# Nanobody design against FAD synthase

The target is FAD synthase from *Methanothrix thermoacetophila*.

Target sequence: MRGTMTRVMATGTFDILHPGHLLYLERSRALGDELVVVVARDINVKHKPRPVVPEDQRLRMVSALKMVDMAVLGSVTDIFEPVRALRPDIITLGYDQYMDENWLEGELRKRGLMARVVRISEREPCELCSSRQIVEKILKERC

Starting nanobody, numbered sequentially along the chain: QVQLQESGGGLVQPGGSLRLSCAASGTIIGLNFMGWYRQAPGKERELVASILKSGSTKYAESVEGRFTISRDNVKNTLYLQMNSLKPEDTAMYYCRDFRTESWGQGTQVTVSS

Predicted starting complex, target first:
Amino acid sequence: MRGTMTRVMATGTFDILHPGHLLYLERSRALGDELVVVVARDINVKHKPRPVVPEDQRLRMVSALKMVDMAVLGSVTDIFEPVRALRPDIITLGYDQYMDENWLEGELRKRGLMARVVRISEREPCELCSSRQIVEKILKERC
Amino acid sequence: QVQLQESGGGLVQPGGSLRLSCAASGTIIGLNFMGWYRQAPGKERELVASILKSGSTKYAESVEGRFTISRDNVKNTLYLQMNSLKPEDTAMYYCRDFRTESWGQGTQVTVSS
């Protein structure tokens, strides 16, 4: 009895949650009927220190958010595996994510995947809207 | 930590039906994100169907309307009901738990004319 639904896939590390994460996920959810979030694996965050919060805890926290219908961990070996398994209709990128939309759509099409890539351009105007800023403030004020 | 065991494959005539089962054991907190894959000889393994915790499903275009994925979280068992089978459906069928990236051993489905 299930009709056609629009599945949106969002991605990110979601280390220390902040309102910027909520805005991104809320806007992503608004694009469809179901929001699934792919949470980055600890080992896959290679260009900086591992996240403060380990991946199983980050997954649990994201899974509990009201706008998130389900969260899963990403693949250690194949970053496109969640896309094949979930077959989302829309993949969202955050405002400041470096990945190019056209490049990502191209890579999806090479793999026979038809998701549309949409950048969420809205930015949360808050003082502590990055995990890095939160960590830096803690270190300055409590150490 | 999760073990998956498929069963229910076999030889069937075109137009026939089979029901595959995948029993999950080990350390499990429900069947949150599961799928069925298949691999014909000389071909890449392909996703056939997936099901989320919510019950939301996705199917490969080639099986839409003929196959139904379902699960029983009390028994920790995933099912694939395959109707109107065609020779093109001949393959080894695998169960996958996407949370743990675990695979089953597979069960052979052969549809012979």

All structures and effects of mutations described here come from computational prediction, not measurement.

## CDR2 beside target Met70 and Glu34

Round 1 makes Lys53Arg in the nanobody's CDR2, and predicted affinity decreases. Both side chains are positively charged and only graze target Met70, so the contacts do not explain the loss.

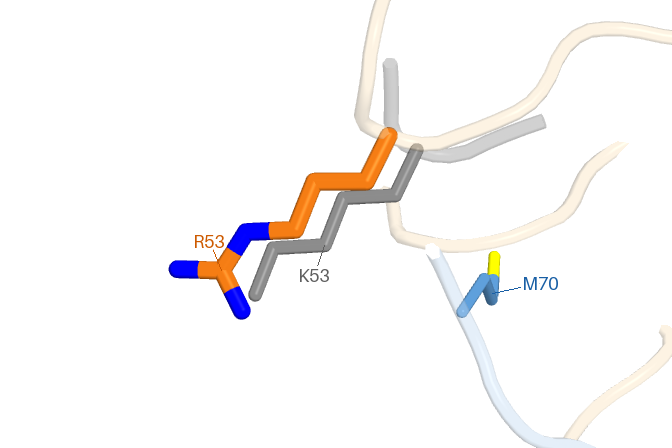
Lys53Arg near target Met70, with the old side chain gray, the new one orange and target residues blue. Each close-up shows one of several predicted models, with close polar atoms joined by dashes; the discussion ignores those that don't recur across predictions.

In round 2, Lys53Leu is predicted to bind far worse. Leucine might seem a natural partner for the hydrophobic target Met70, but the model no longer places the nanobody reliably. Since arginine also falls short, lysine's particular combination of charge and a slim, flexible chain may matter here.

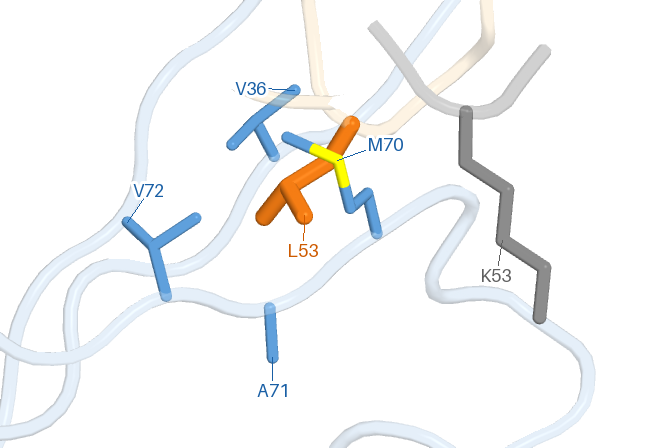
Lys53Leu laid onto the earlier design's pose, with target Val36, Met70, Ala71 and Val72.

Ser54Thr, in round 3, increases predicted affinity and becomes the running best. Threonine keeps serine's hydroxyl and its hydrogen bond to target Glu34, while the neighboring nanobody Lys53 now packs against Met70. The added methyl group may steady this turn of CDR2.

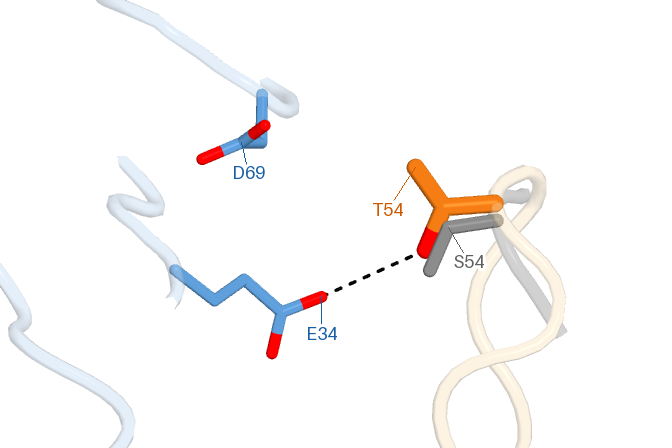
Ser54Thr with target Glu34 and Asp69.

## CDR1 and CDR3 around target Ala85

Round 4 tries Phe98Tyr in CDR3, which is expected to hurt relative to the running best. Either ring rests on Ala85, in a target helix. The new hydroxyl finds no partner in this model, so it may add polarity with nothing in return.

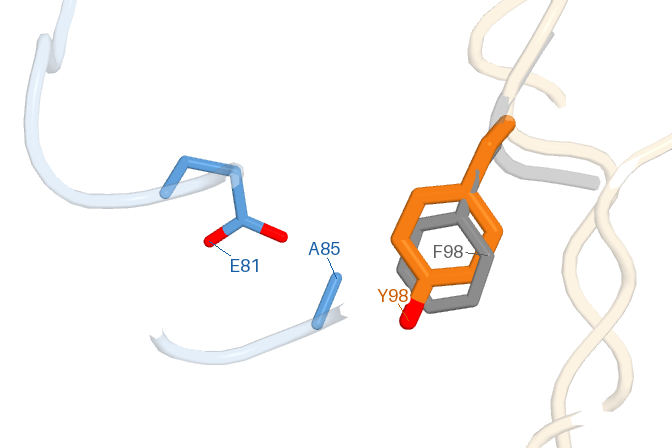
Phe98Tyr with target Glu81 and Ala85.

With Leu31Asp in round 5, predicted affinity decreases. This CDR1 leucine has no stable contact with the target, and aspartate only brushes target Met70, which cannot pair with its charge. So little contact leaves the cause unclear.

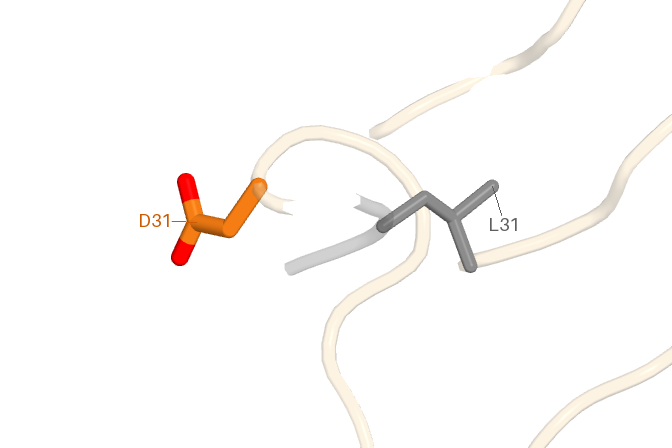
Leu31Asp, with the old binder laid onto the new pose and no target residue close enough to draw.

Round 6 combines Phe33Met + Ser50Thr + Phe98Trp + Glu101Gln, and the design is predicted to bind far worse. In the running best, nanobody Phe33 covers target Met70, Ala85 and Leu86, Ser50 hydrogen-bonds to the Ala85 backbone, and Phe98 lies on Ala85. Nanobody Glu101 only skims target Arg41 and Ser75. The variant has no dependable binding position. Reshaping three side chains around one alanine may spoil the fit, but no single mutation can be blamed.

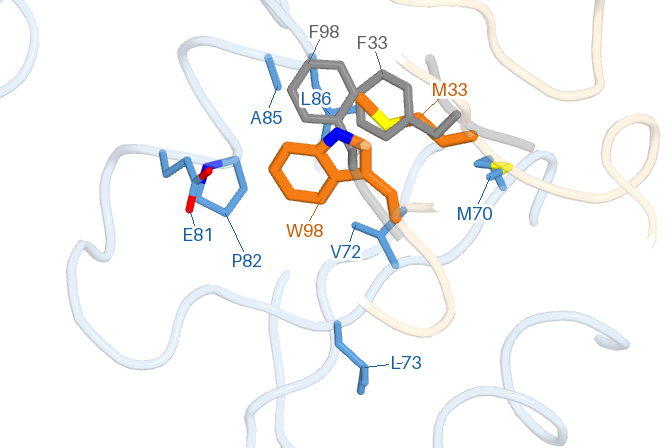
Phe33Met + Phe98Trp with target Met70, Val72, Glu81, Ala85, Leu86 and their neighbors.

## CDR2 along the target strands at Arg7 and Glu34

Ser56Tyr, in round 7, sharply decreases predicted affinity. The small serine hydrogen-bonds to both target Arg7 and Glu34, whereas the tyrosine variant cannot be placed with confidence. Tyrosine has a hydroxyl too, but its ring probably holds it too far out to make the same bonds.

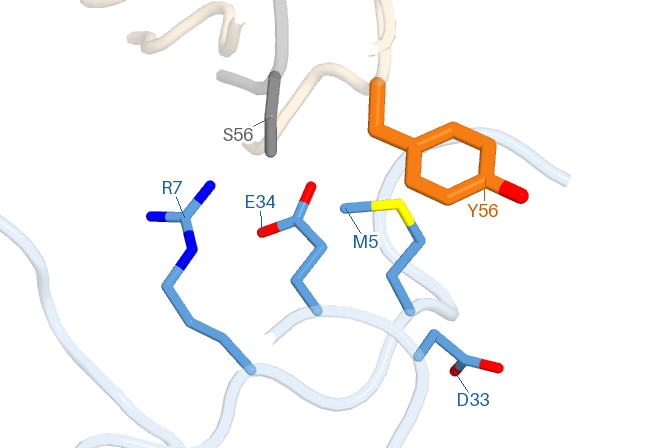
Ser56Tyr with target Met5, Arg7, Asp33 and Glu34.

Round 8 introduces Leu52Ile, which is expected to help and is carried forward alongside Thr54. Both isomers pack against target Arg7 and Met70. The contacts do not account for the gain, though isoleucine's branch close to the backbone may favor the local shape of CDR2.

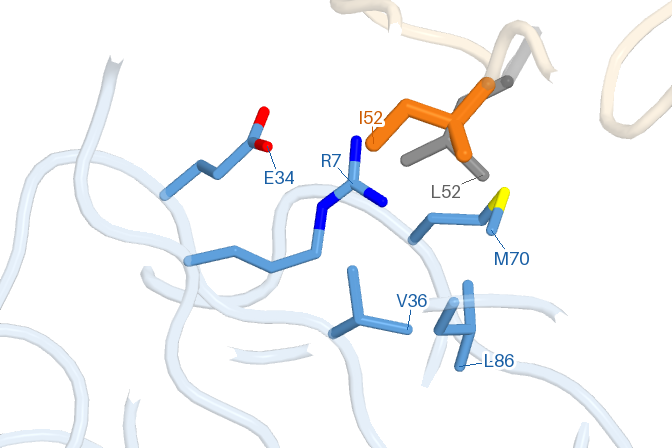
Leu52Ile with target Arg7, Glu34, Val36, Met70 and Leu86.

## The patch at target Met70, Val72 and Ala85

Round 9 repeats Phe98Tyr on the new running best, and predicted affinity is essentially unchanged. The ring now reaches target Val72 and Pro82 as well as Ala85. Nanobody Ser50 regains its hydrogen bond to the Ala85 backbone and Arg96 its salt bridge to target Glu81, but framework Leu47 leaves Ala85. The extra contacts bring no net benefit, and the mutation is not kept.

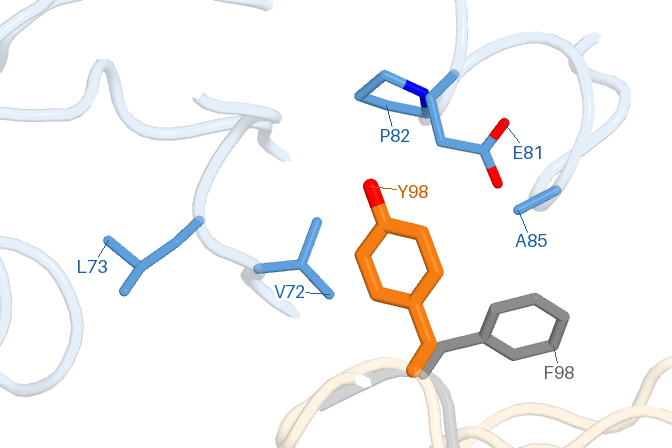
Phe98Tyr with target Val72, Leu73, Glu81, Pro82 and Ala85.

Leu31Asp returns in round 10 and is again predicted to bind worse. As before, aspartate merely grazes target Met70, where leucine makes no lasting contact. Nanobody Arg96 gains the salt bridge to Glu81, while Thr54 loses its hydrogen bond to Glu34, so the effect may be indirect.

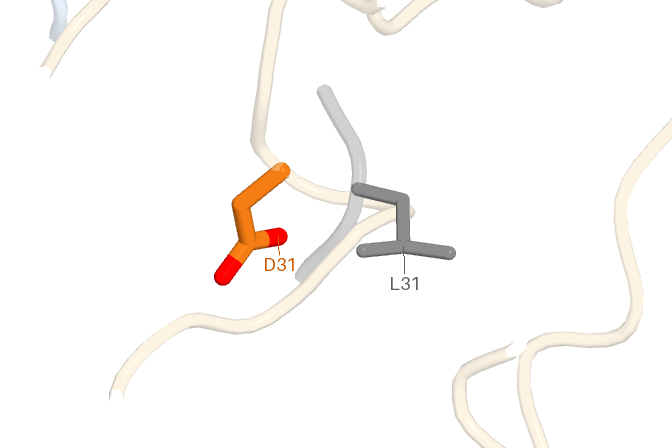
Leu31Asp, with the old binder laid onto the new pose and no target residue within drawing range.

In round 11, Leu31Asp + Phe33Leu + Arg96His + Phe98Tyr increases predicted affinity, and all four enter the running best. Leu33 keeps phenylalanine's contacts with target Met70, Ala85 and Leu86 but gives up Val72. Tyr98 extends from Ala85 to Val72 and Pro82 and hydrogen-bonds to the backbone of target Leu73. Asp31 only brushes Met70, and position 96 has no stable contact before or after.

Elsewhere, nanobody Ser50 bonds to the Ala85 backbone and Leu47 meets target Arg87, while Thr54 loses its bond to Glu34, and Lys58 and Tyr59 lose theirs to Arg87. The smaller residue at 33 may make room for the tyrosine, but this round cannot divide the credit.

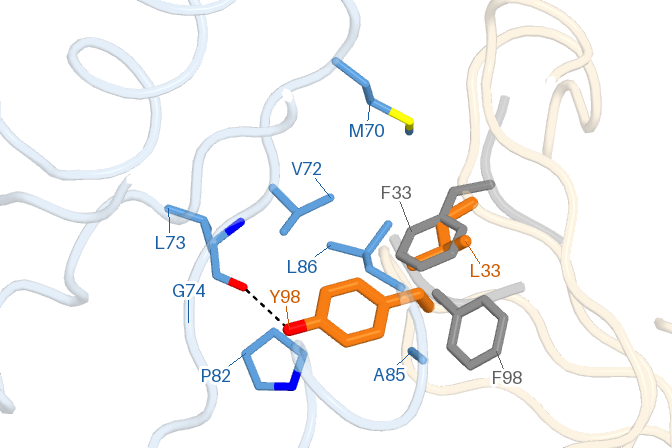
Phe33Leu + Phe98Tyr with target Met70, Val72, Leu73, Pro82, Ala85 and their neighbors.

Round 12 makes Asn32Asp + Ile52Thr + Tyr59His + Tyr98Phe, and predicted affinity decreases steeply. The nanobody shifts on the target. Position 32 loses its faint touch on target Met70, and Thr52 keeps Met70 but loses Arg7. His59 trades tyrosine's packing and hydrogen bond with target Arg2 for a bond from its own backbone to Arg87. Phe98 leaves Val72, Pro82 and Leu73, keeping Ala85 and picking up Glu81 and a backbone bond to Arg41. With so much moving together, the loss cannot be assigned to one mutation.

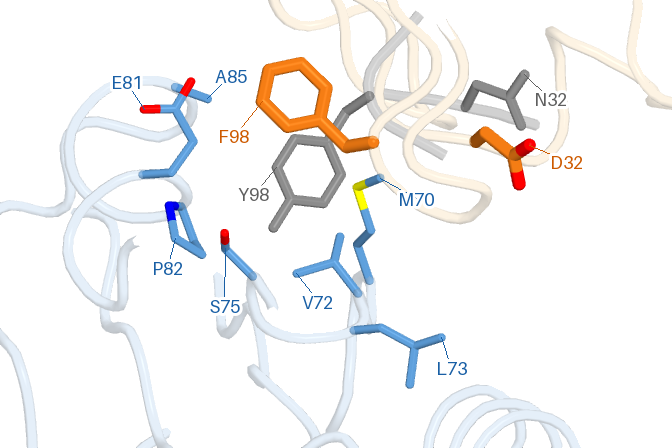
Tyr98Phe + Asn32Asp with target Met70, Val72, Leu73, Glu81, Ala85 and their neighbors.

## CDR2 between target Arg7 and Ala85

Lys58Arg, in round 13, leaves predicted affinity about the same and is not kept. Both residues pack against target Arg7 and Arg87 and form a salt bridge with Asp89. Arginine adds hydrogen bonds to the backbones of target Met5 and Arg87, but it also brings its positive charge close to Arg7. The repulsion may cancel the gain.

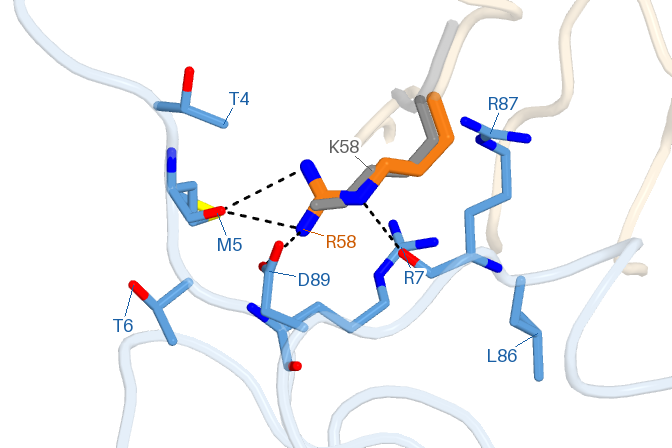
Lys58Arg with target Met5, Arg7, Arg87, Asp89 and their neighbors.

Round 14 tries Ser56Trp, which is expected to hurt badly. Tryptophan packs against target Met1, Met5 and Glu34 but forfeits serine's hydrogen bonds to Arg7 and Glu34. As with tyrosine, a large ring appears to be a poor substitute for a small hydroxyl between charged residues.

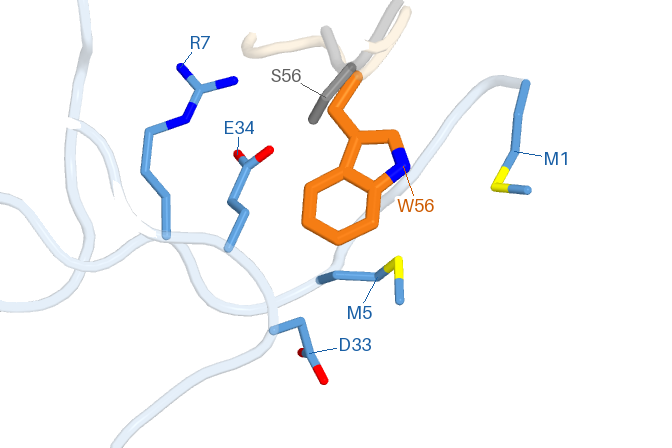
Ser56Trp with target Met1, Met5, Arg7, Asp33 and Glu34.

With Ser50Tyr in round 15, the nanobody is predicted to bind far worse. Serine hydrogen-bonds directly to the backbone of target Ala85, and with tyrosine the model finds no convincing arrangement. Such a short reach to the target's main chain probably leaves no room for a ring.

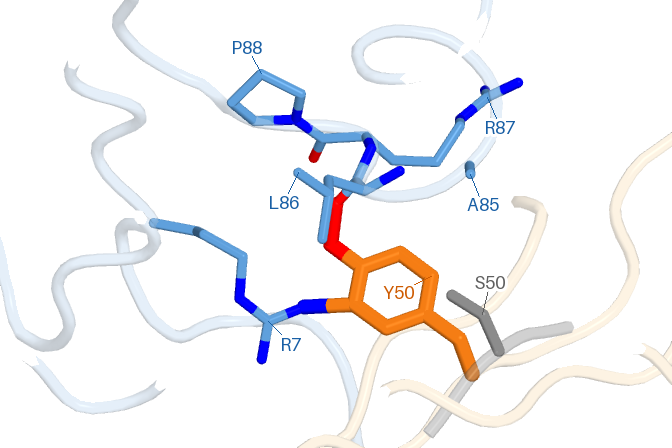
Ser50Tyr with target Arg7, Ala85, Leu86, Arg87 and Pro88.

## Positions 33 and 98 against the target helix

Round 16 restores phenylalanine with Leu33Phe, and predicted affinity decreases greatly. The ring touches the same target residues as leucine: Met70, Ala85 and Leu86. However, nanobody Ser50 loses its bond to Ala85 and Tyr98 loses Pro82, although Lys58 regains a bond to the Arg87 backbone. This single reversal shows that leucine matters in the running best, perhaps because a ring crowds its neighbors.

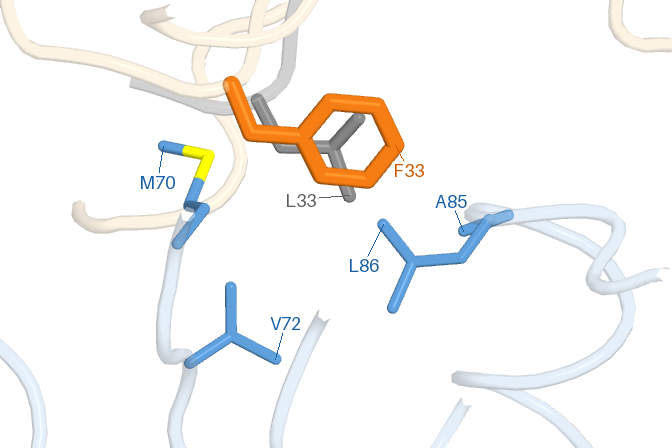
Leu33Phe with target Met70, Val72, Ala85 and Leu86.

Tyr98Phe, in round 17, is predicted to bind worse. Without the hydroxyl, the bond to the target Leu73 backbone disappears, and the ring moves from Val72 and Pro82 toward Glu81 while staying on Ala85. Nanobody Leu33 also loses Ala85, and new polar contacts from Lys58 to target Arg87 and from Glu101 to target Arg41 do not compensate. Together with rounds 4 and 9, this suggests that tyrosine pays off only when it can reach Leu73.

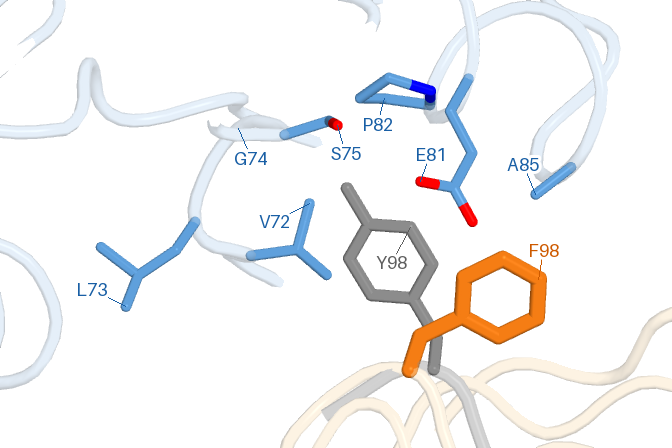
Tyr98Phe with target Val72, Leu73, Glu81, Pro82, Ala85 and their neighbors.

## The polar site at target Arg7 and Glu34

Round 18 makes Ser56Phe, and predicted affinity decreases sharply. Phenylalanine lies against target Met5 and Glu34 but cannot replace serine's hydrogen bonds. The disturbance spreads: nanobody Ile52 loses target Arg7, and both Leu47 and Ser50 lose Ala85. All three aromatic residues tried here thus fare much worse than serine.

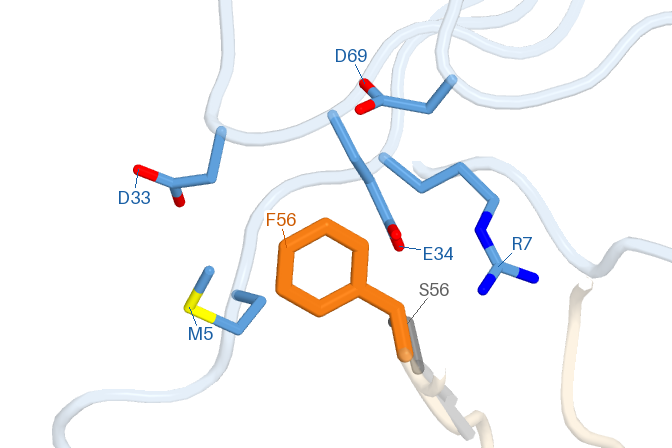
Ser56Phe with target Met5, Arg7, Asp33, Glu34 and Asp69.

## What the predictions favor

The best design overall comes from round 11 and carries Leu31Asp + Phe33Leu + Leu52Ile + Ser54Thr + Arg96His + Phe98Tyr. It is predicted to bind far better than the starting nanobody, and its interface is modelled with confidence.

Final sequence: QVQLQESGGGLVQPGGSLRLSCAASGTIIGDNLMGWYRQAPGKERELVASIIKTGSTKYAESVEGRFTISRDNVKNTLYLQMNSLKPEDTAMYYCHDYRTESWGQGTQVTVSS

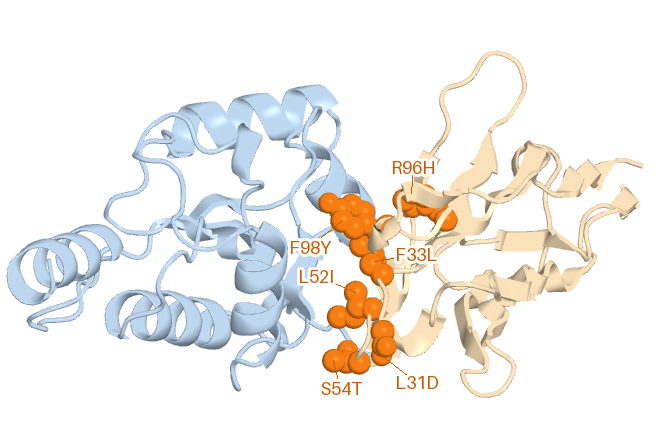
The final complex, with the target pale blue, the nanobody pale orange and side chains that differ from the start as orange spheres.

On the target's hydrophobic patch of Met70, Val72, Pro82, Ala85 and Leu86, the predictions favor a medium aliphatic side chain at nanobody position 33, paired with a tyrosine at 98 that reaches the Leu73 backbone. Ile52 packs on Met70 and Arg7, and framework Leu47 on Ala85 and Arg87. Asp31 and His96 have no demonstrated benefit of their own, and Asp31 alone is expected to hurt.

At the polar sites, the predictions favor small hydroxyl-bearing residues: Ser50 for the target Ala85 backbone, Ser56 for Arg7 and Glu34, and Thr54, which ends up against Asp69. Lysine or arginine at nanobody position 58 pairs with target Asp89, Tyr59 holds target Arg2, and lysine is the best residue tried at 53.

The changes to avoid are aromatic rings at 50 or 56, arginine or leucine at 53, and phenylalanine at either 33 or 98 once Leu33 and Tyr98 are in place.